The target was Copper(I)-binding protein: MQVKSLIGATAALFAMLGAGVHAAVQAAGPAGVQVSGCWVRTMPATLPSSAYFTIKNDADKPVSLKDVDAPAFGMVMMHRTQSNGSTSRMVHVDAVDVPAHGTLQFAPGGYHVMLEQPKSTLKVGTTIPLTLDFGAAGKLDVQCELRPASASAH

The starting design was a 67-residue minibinder: RRTRADRTEEERNPVITPSDFEELRPIKEAVLRGETDRARALAEEISRTTDGPGALHGVFFVFDGAA

In silico complex, binder last:
């Protein structure tokens, strides 16, 4: 006697539907602005690390990145690299403007977030949070992959 | 008189030359070899002898700089 049809009916109903309704609390970010590809060149604690990412602004107005916070570090600054062929310098940046319908990269050799004074051991292969502050337009939280010091796309 | 926030751009953001790159190259090599204690010791020695945090920011350029 194979009456095990009642087994199939009960299992299917319960597992699929009730579990997924918990709303994640989503911080309101600037409308039409997305950040992607966040990664960190991870350095030993006494040496500066750096973060890179891409900002895409699909809004009809420019936005300005005013600040970056990284709770894992004691000091965080935005810089841009300048080179004249024989010398290089980093220039402190108070704000980074992204045009309406524009894209801006923080990439090696250009803009970067300098990260100093790590508060704990940094583990390559994990992620850390960054908060990108666009001022009145809002804030974006991103997770950034910690990569080895040797990391290079090329 | 000055705090970190009051420092000029030049004082916070050092200029690195080809000779500065050569002095910092052993730190880059130690980091790439995974010799973390050696890299830290070299960085601390350079910071003591060459003017503190400016030299350590120079290490950034041997990884990401154009030189």

All structures and outcomes here were computed, not measured in an assay.

## Mutant 1: I16→V, E23→A, S47→A

The binder's loop residue I16 lay against target S88 and shared a backbone hydrogen bond with it, while E23 (helix 1) and S47 (helix 2) had no lasting target contact. The model said these substitutions left the interface about intact, so the starting design remained the parent sequence. V16 kept the hydrogen bond, which probably did not need the longer side chain.

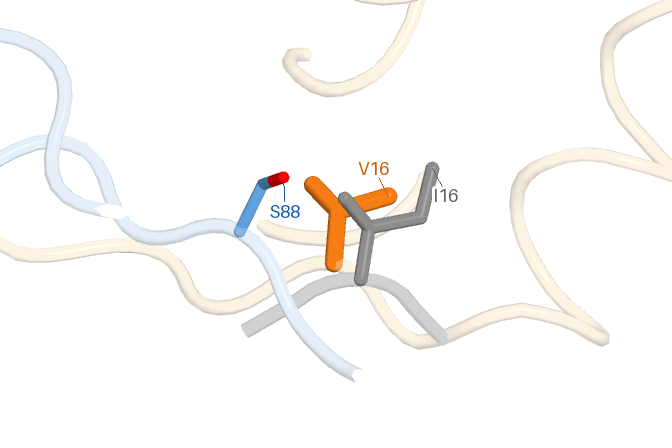
I16→V beside target S88, with the old side chain gray, the new one orange and the target blue. In every panel, a dashed line is a polar contact in that particular model; the description keeps to bonds found in a majority of the models.

## Mutant 2: L56→E, D64→Q

In binder helix 3, L56 grazed target T46, L47 and P48. Binder D64 formed a salt bridge with target R41, hydrogen-bonded to Y52 and touched P108. Predicted affinity after the substitutions stood below that of the parent sequence. No reliable pose emerged. Losing the charge opposite R41 may have hurt, but so might the new glutamate.

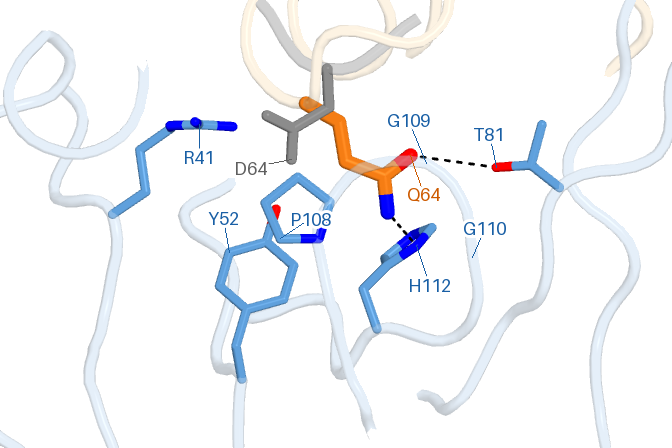
D64→Q near target R41, Y52 and P108.

## Mutant 3: I16→V, F60→L

Binder I16 bordered target S88, and F60 in helix 3 nestled among target S50, M90, H112 and M114. There was reason to expect that this pair made binding neither stronger nor weaker, and it was not kept. L60 held the same partners and added target P48, suggesting that this largely hydrophobic patch did not require an aromatic ring.

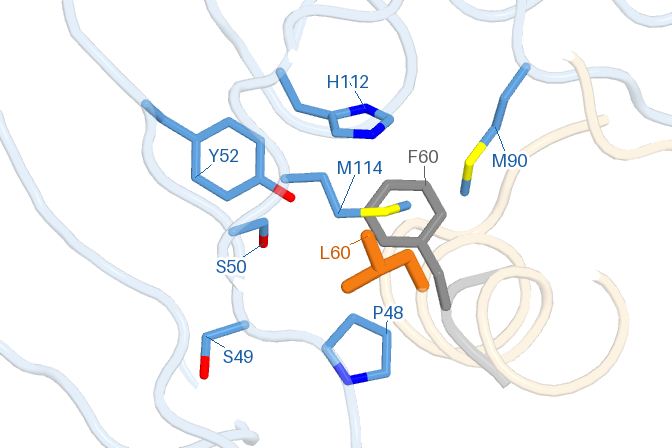
F60→L among target P48, S50, M90, H112 and M114.

## Mutant 4: E9→Y, V15→E, D64→E

In the binder's loop, E9 brushed target H92 and V15 rested on target T87 and R89, while helix 3's D64 paired with target R41. Modelled binding after these substitutions deteriorated relative to the parent sequence. The pose was uncertain, so contacts could not show which change was responsible.

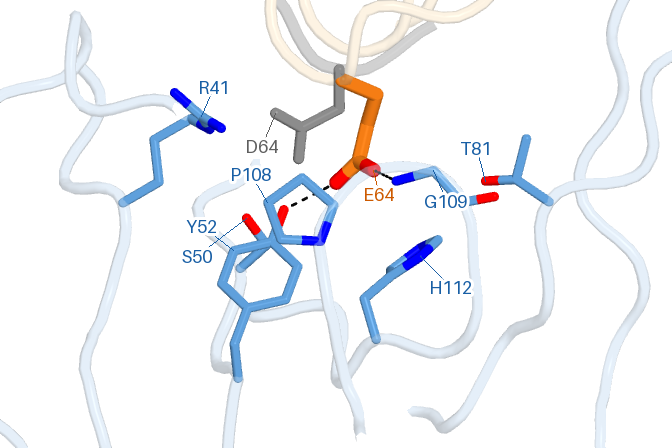
D64→E near target R41, Y52 and P108.

## Mutant 5: I16→V, F61→P

Binder I16 touched target S88, and F61 in helix 3 covered target T81, S88, R89 and M90. With both substitutions applied, predicted binding was greatly reduced from that of the parent sequence, and the binder could not be placed reliably. Since I16→V had appeared in neutral mutants, proline was the likelier cause: it removes a broad packing surface and tends to break helices.

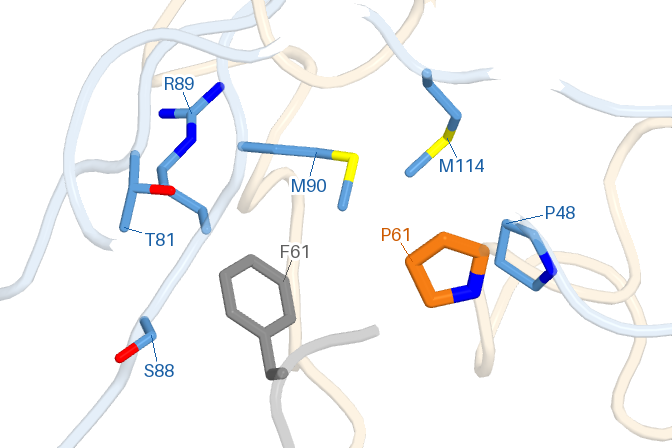
F61→P laid onto the parent sequence's pose, near target T81, S88, R89 and M90.

## Mutant 6: V15→S, V31→Y, H57→G, F60→M

Binder V15 touched target T87 and R89, and V31 (helix 1) met target M43 and P44. In helix 3, H57 hydrogen-bonded to target E116 and, like F60, leaned on target M114. The model said this set weakened the parent sequence's interface. Without a trustworthy pose the cause was unclear, although glycine both removes a side chain and can loosen a helix.

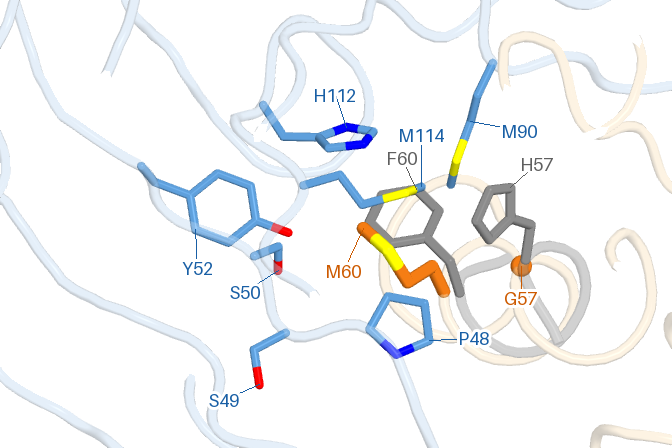
F60→M and H57→G near target P48, M90, H112 and M114.

## Mutant 7: D64→L

This substitution replaced only the binder aspartate that engaged target R41, Y52 and P108. Computed affinity afterward stood below that of the parent sequence, with no dependable pose. Leucine is branched like aspartate but cannot accept side-chain hydrogen bonds, so it probably left a polar site unsatisfied.

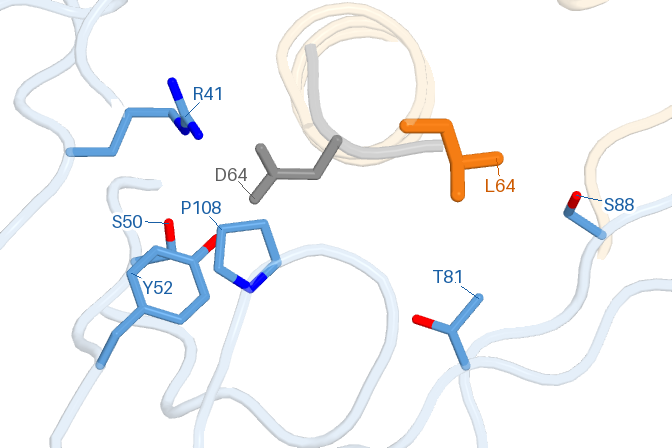
D64→L near target R41, Y52 and P108.

## Mutant 8: F60→I

Binder F60 occupied the patch formed by target S50, M90, H112 and M114. There was reason to expect that F60→I made binding much stronger, and this mutant became the parent sequence.

I60 retained those partners and reached target P48. Elsewhere, binder R7 gained packing with target M75 and a salt bridge to E116, and binder R12 a backbone hydrogen bond to target H79. Isoleucine, which branches close to the backbone, may have fitted the patch more snugly. Leucine had touched the same residues without a gain, however, so those contacts alone did not explain the difference.

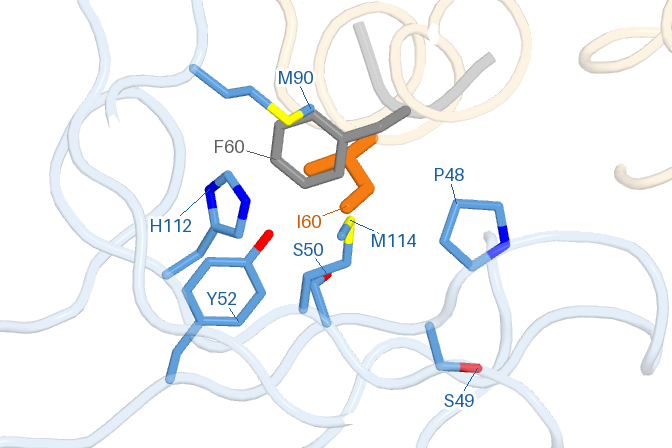
F60→I among target P48, S50, M90, H112 and M114.

## Mutant 9: N13→L, R40→I

The binder's loop residue N13 hydrogen-bonded to the backbone of target H92, and R40 in helix 2 lay against target T46. Predicted binding after these substitutions improved, and both were carried forward.

The pose shifted. I40 met target P44 and A149, nonpolar partners that plausibly suited it, while L13 only skimmed target M77 and H92. Binder I16 gained a backbone hydrogen bond with target M90, although binder R7 lost its salt bridge. Neither substitution was tested alone.

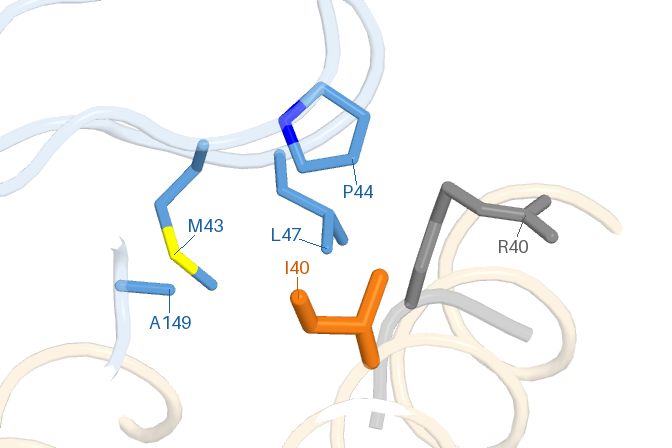
R40→I near target P44 and A149, with the old binder laid onto the new pose.

## Mutant 10: I16→Y

Binder I16 now paired backbone to backbone with target M90. With I16→Y applied, modelled binding was reduced compared with the parent sequence. Y16 lost that bond and only brushed target S88 and R89. Given that valine had been tolerated, the bulky ring may have kept the loop from lying along the target strand.

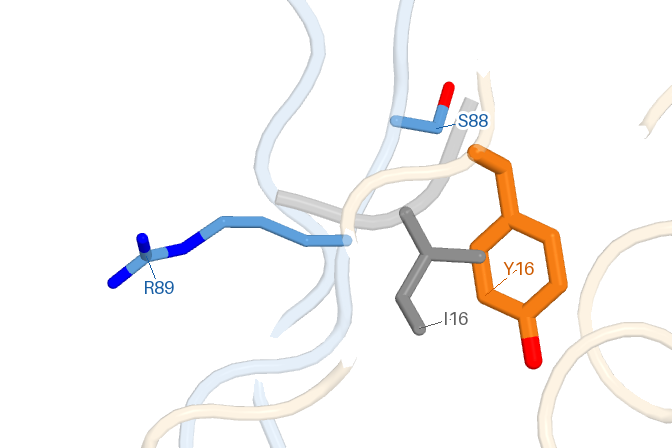
I16→Y beside target S88 and R89, with the old binder laid onto the new pose.

## Mutant 11: D64→Y

Binder D64 engaged target R41, Y52 and P108, and also hydrogen-bonded to the backbone of G109. The model said D64→Y severely weakened the parent sequence's interface. No convincing pose remained, but a large, neutral ring seemed a poor substitute for a compact carboxylate in this polar network.

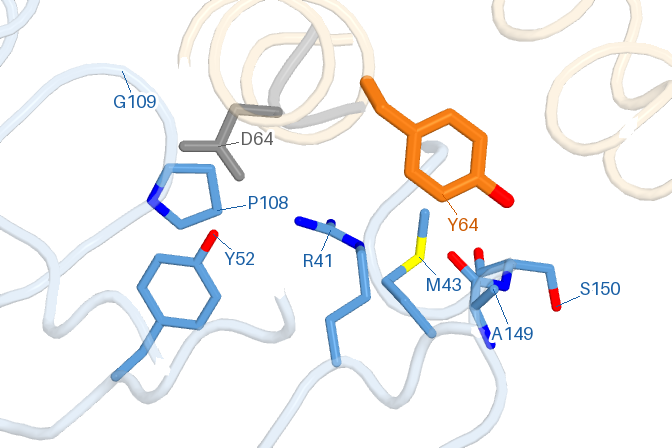
D64→Y near target R41, Y52, P108 and G109.

## Mutant 12: R7→L, L13→N, F61→L

In the binder's loop, R7 grazed target V76, and L13 grazed target M77 and H92. Binder F61 sat on target T81, S88 and M90. Predicted affinity after these substitutions stood above that of the parent sequence, which this mutant replaced.

In a shifted pose, L7 found a hydrophobic partner in target M75, the restored N13 regained its bond to target H92, and L61 kept target T81 and M90. The backbone bond to M90 passed from binder I16 to P14. A better-seated loop may have helped, though no single change could be credited.

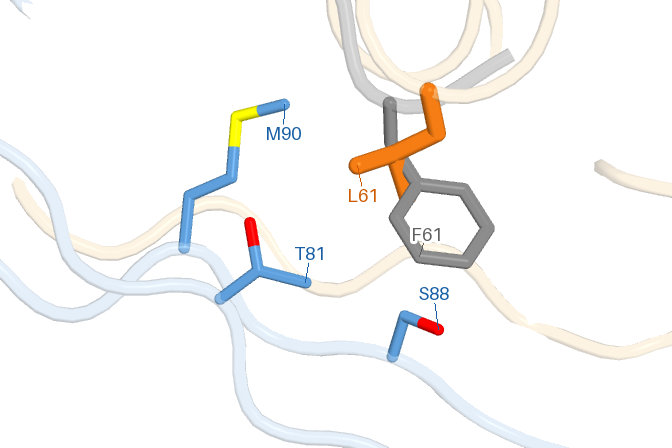
F61→L near target T81, S88 and M90.

## Mutant 13: A43→N, S47→A, G52→R, L56→I

In binder helix 2, A43 touched target L47, and S47 skimmed target T46 and L47. The binder's loop residue G52 had no regular partner, and its L56 rested on target P48. There was reason to expect that these substitutions made binding stronger, and all entered the parent sequence.

N43 still touched target L47, but the other new residues made no persistent contact. Binder I16, I27 and L32 gained packing on target M90, L47 and S150, respectively, while other contacts lapsed. The contacts offered no clear explanation, and the benefit may have been indirect.

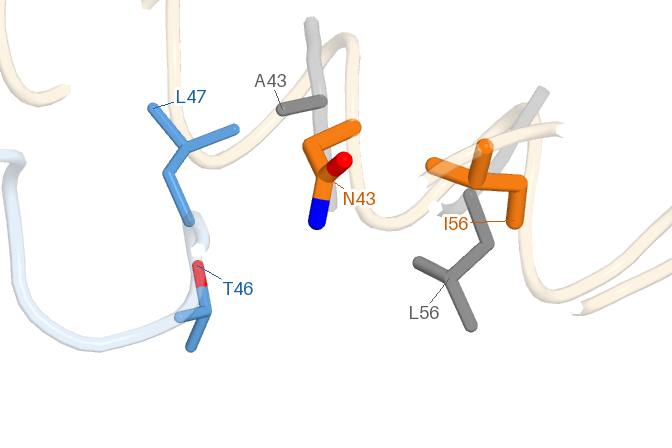
A43→N and L56→I near target T46 and L47, with the old binder laid onto the new pose.

## Mutant 14: D64→Y

In the updated parent sequence, binder D64 still contacted target R41, Y52, P108 and G109. Computed binding after D64→Y deteriorated. Y64 lay against P108 and G109 and hydrogen-bonded to target H112, which apparently did not make up for losing aspartate's polar bonds.

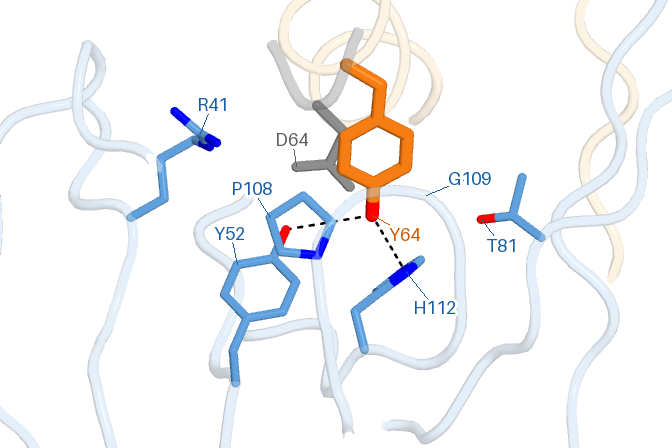
D64→Y among target R41, Y52, P108, G109 and H112.

## Mutant 15: D64→E

This substitution lengthened the binder's acidic side chain facing target R41, Y52, P108 and G109. With D64→E applied, predicted binding was roughly maintained, and the parent sequence stayed unchanged. E64 lost the salt bridge but kept the hydrogen bonds to Y52 and the G109 backbone, suggesting that these mattered more than pairing with R41. Mutant 4's decline may therefore have reflected its other substitutions or its different background.

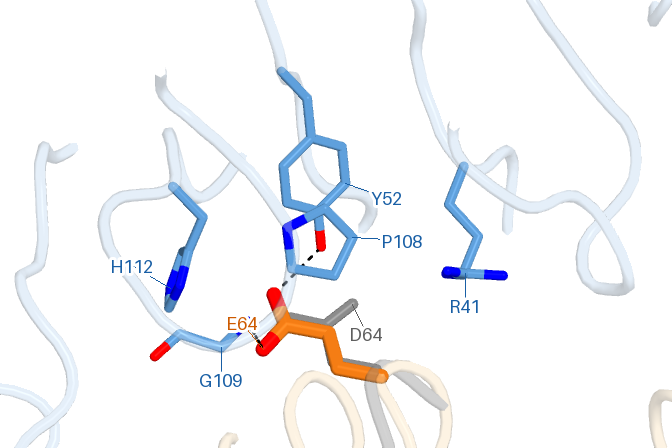
D64→E among target R41, Y52, P108 and G109.

## Mutant 16: R4→H, V31→L, N43→T, F63→V

The binder's loop residue R4 formed a salt bridge with target D67, lay across M75 and M77, and hydrogen-bonded to the V76 backbone. Binder V31 lightly touched the surface around target M43, binder N43 met target L47, and F63 in helix 3 covered target R41, M43 and A149. The model said these substitutions weakened the interface, and they were not kept.

H4 reached target H92 but lost the salt bridge, and V63 retained only target R41. Those losses may have outweighed L31's closer packing on target M43, P44 and A149, while T43 kept its partner.

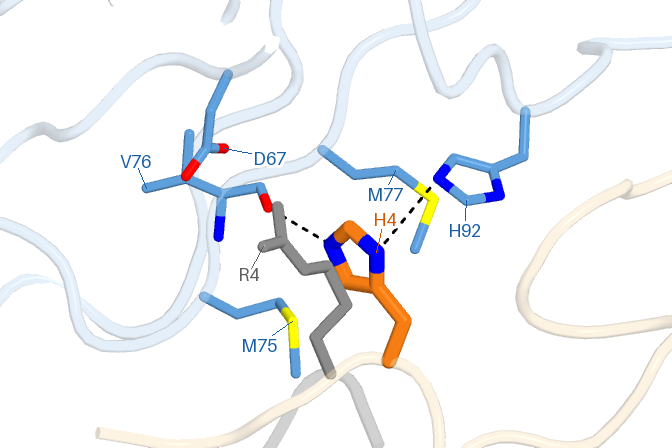
R4→H near target D67, M75, V76, M77 and H92.

## What this target wants

The best design overall, predicted to bind far better than the start, was mutant 13: RRTRADLTEEERNPVITPSDFEELRPIKEAVLRGETDRAIALNEEIARTTDRPGAIHGVILVFDGAA

It carried R7→L, R40→I, A43→N, S47→A, G52→R, L56→I, F60→I and F61→L.

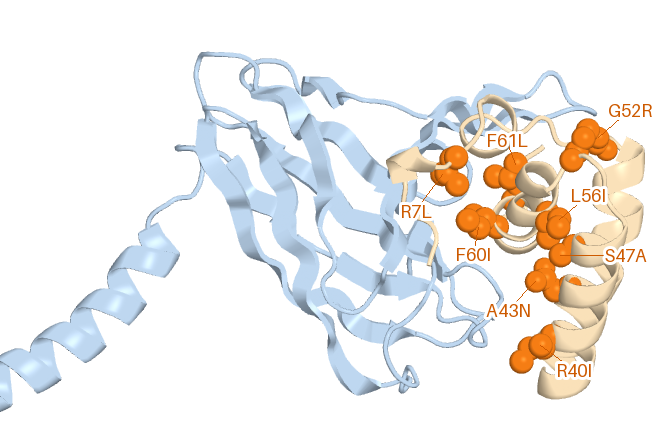
The final complex, with the target pale blue, the binder pale orange and side chains that differ from the start as orange spheres.

The predictions favor an interface centered on binder helix 3. Isoleucine at position 60, facing target P48, S50, H112 and M114, has the clearest support. Position 64 prefers a carboxylate that can hydrogen-bond to target Y52 and G109: aspartate, or glutamate in the final background. Evidence from combined substitutions is less direct, but supports leucine at 61 against target T81 and M90, and keeping binder H57 by target E116 and binder F63 by target M43.

Beyond that helix, the predictions favor a binder loop whose residues 12 to 16 hydrogen-bond to target H79, S88, M90 and H92, with a modest aliphatic side chain at 16. More tentatively, they favor arginine at 4 beside target D67, and hydrophobic residues at 7 and 40 against target M75 and P44, respectively. They argue against tyrosine at 16, leucine or tyrosine at 64, and probably proline or glycine at the contact positions of helix 3.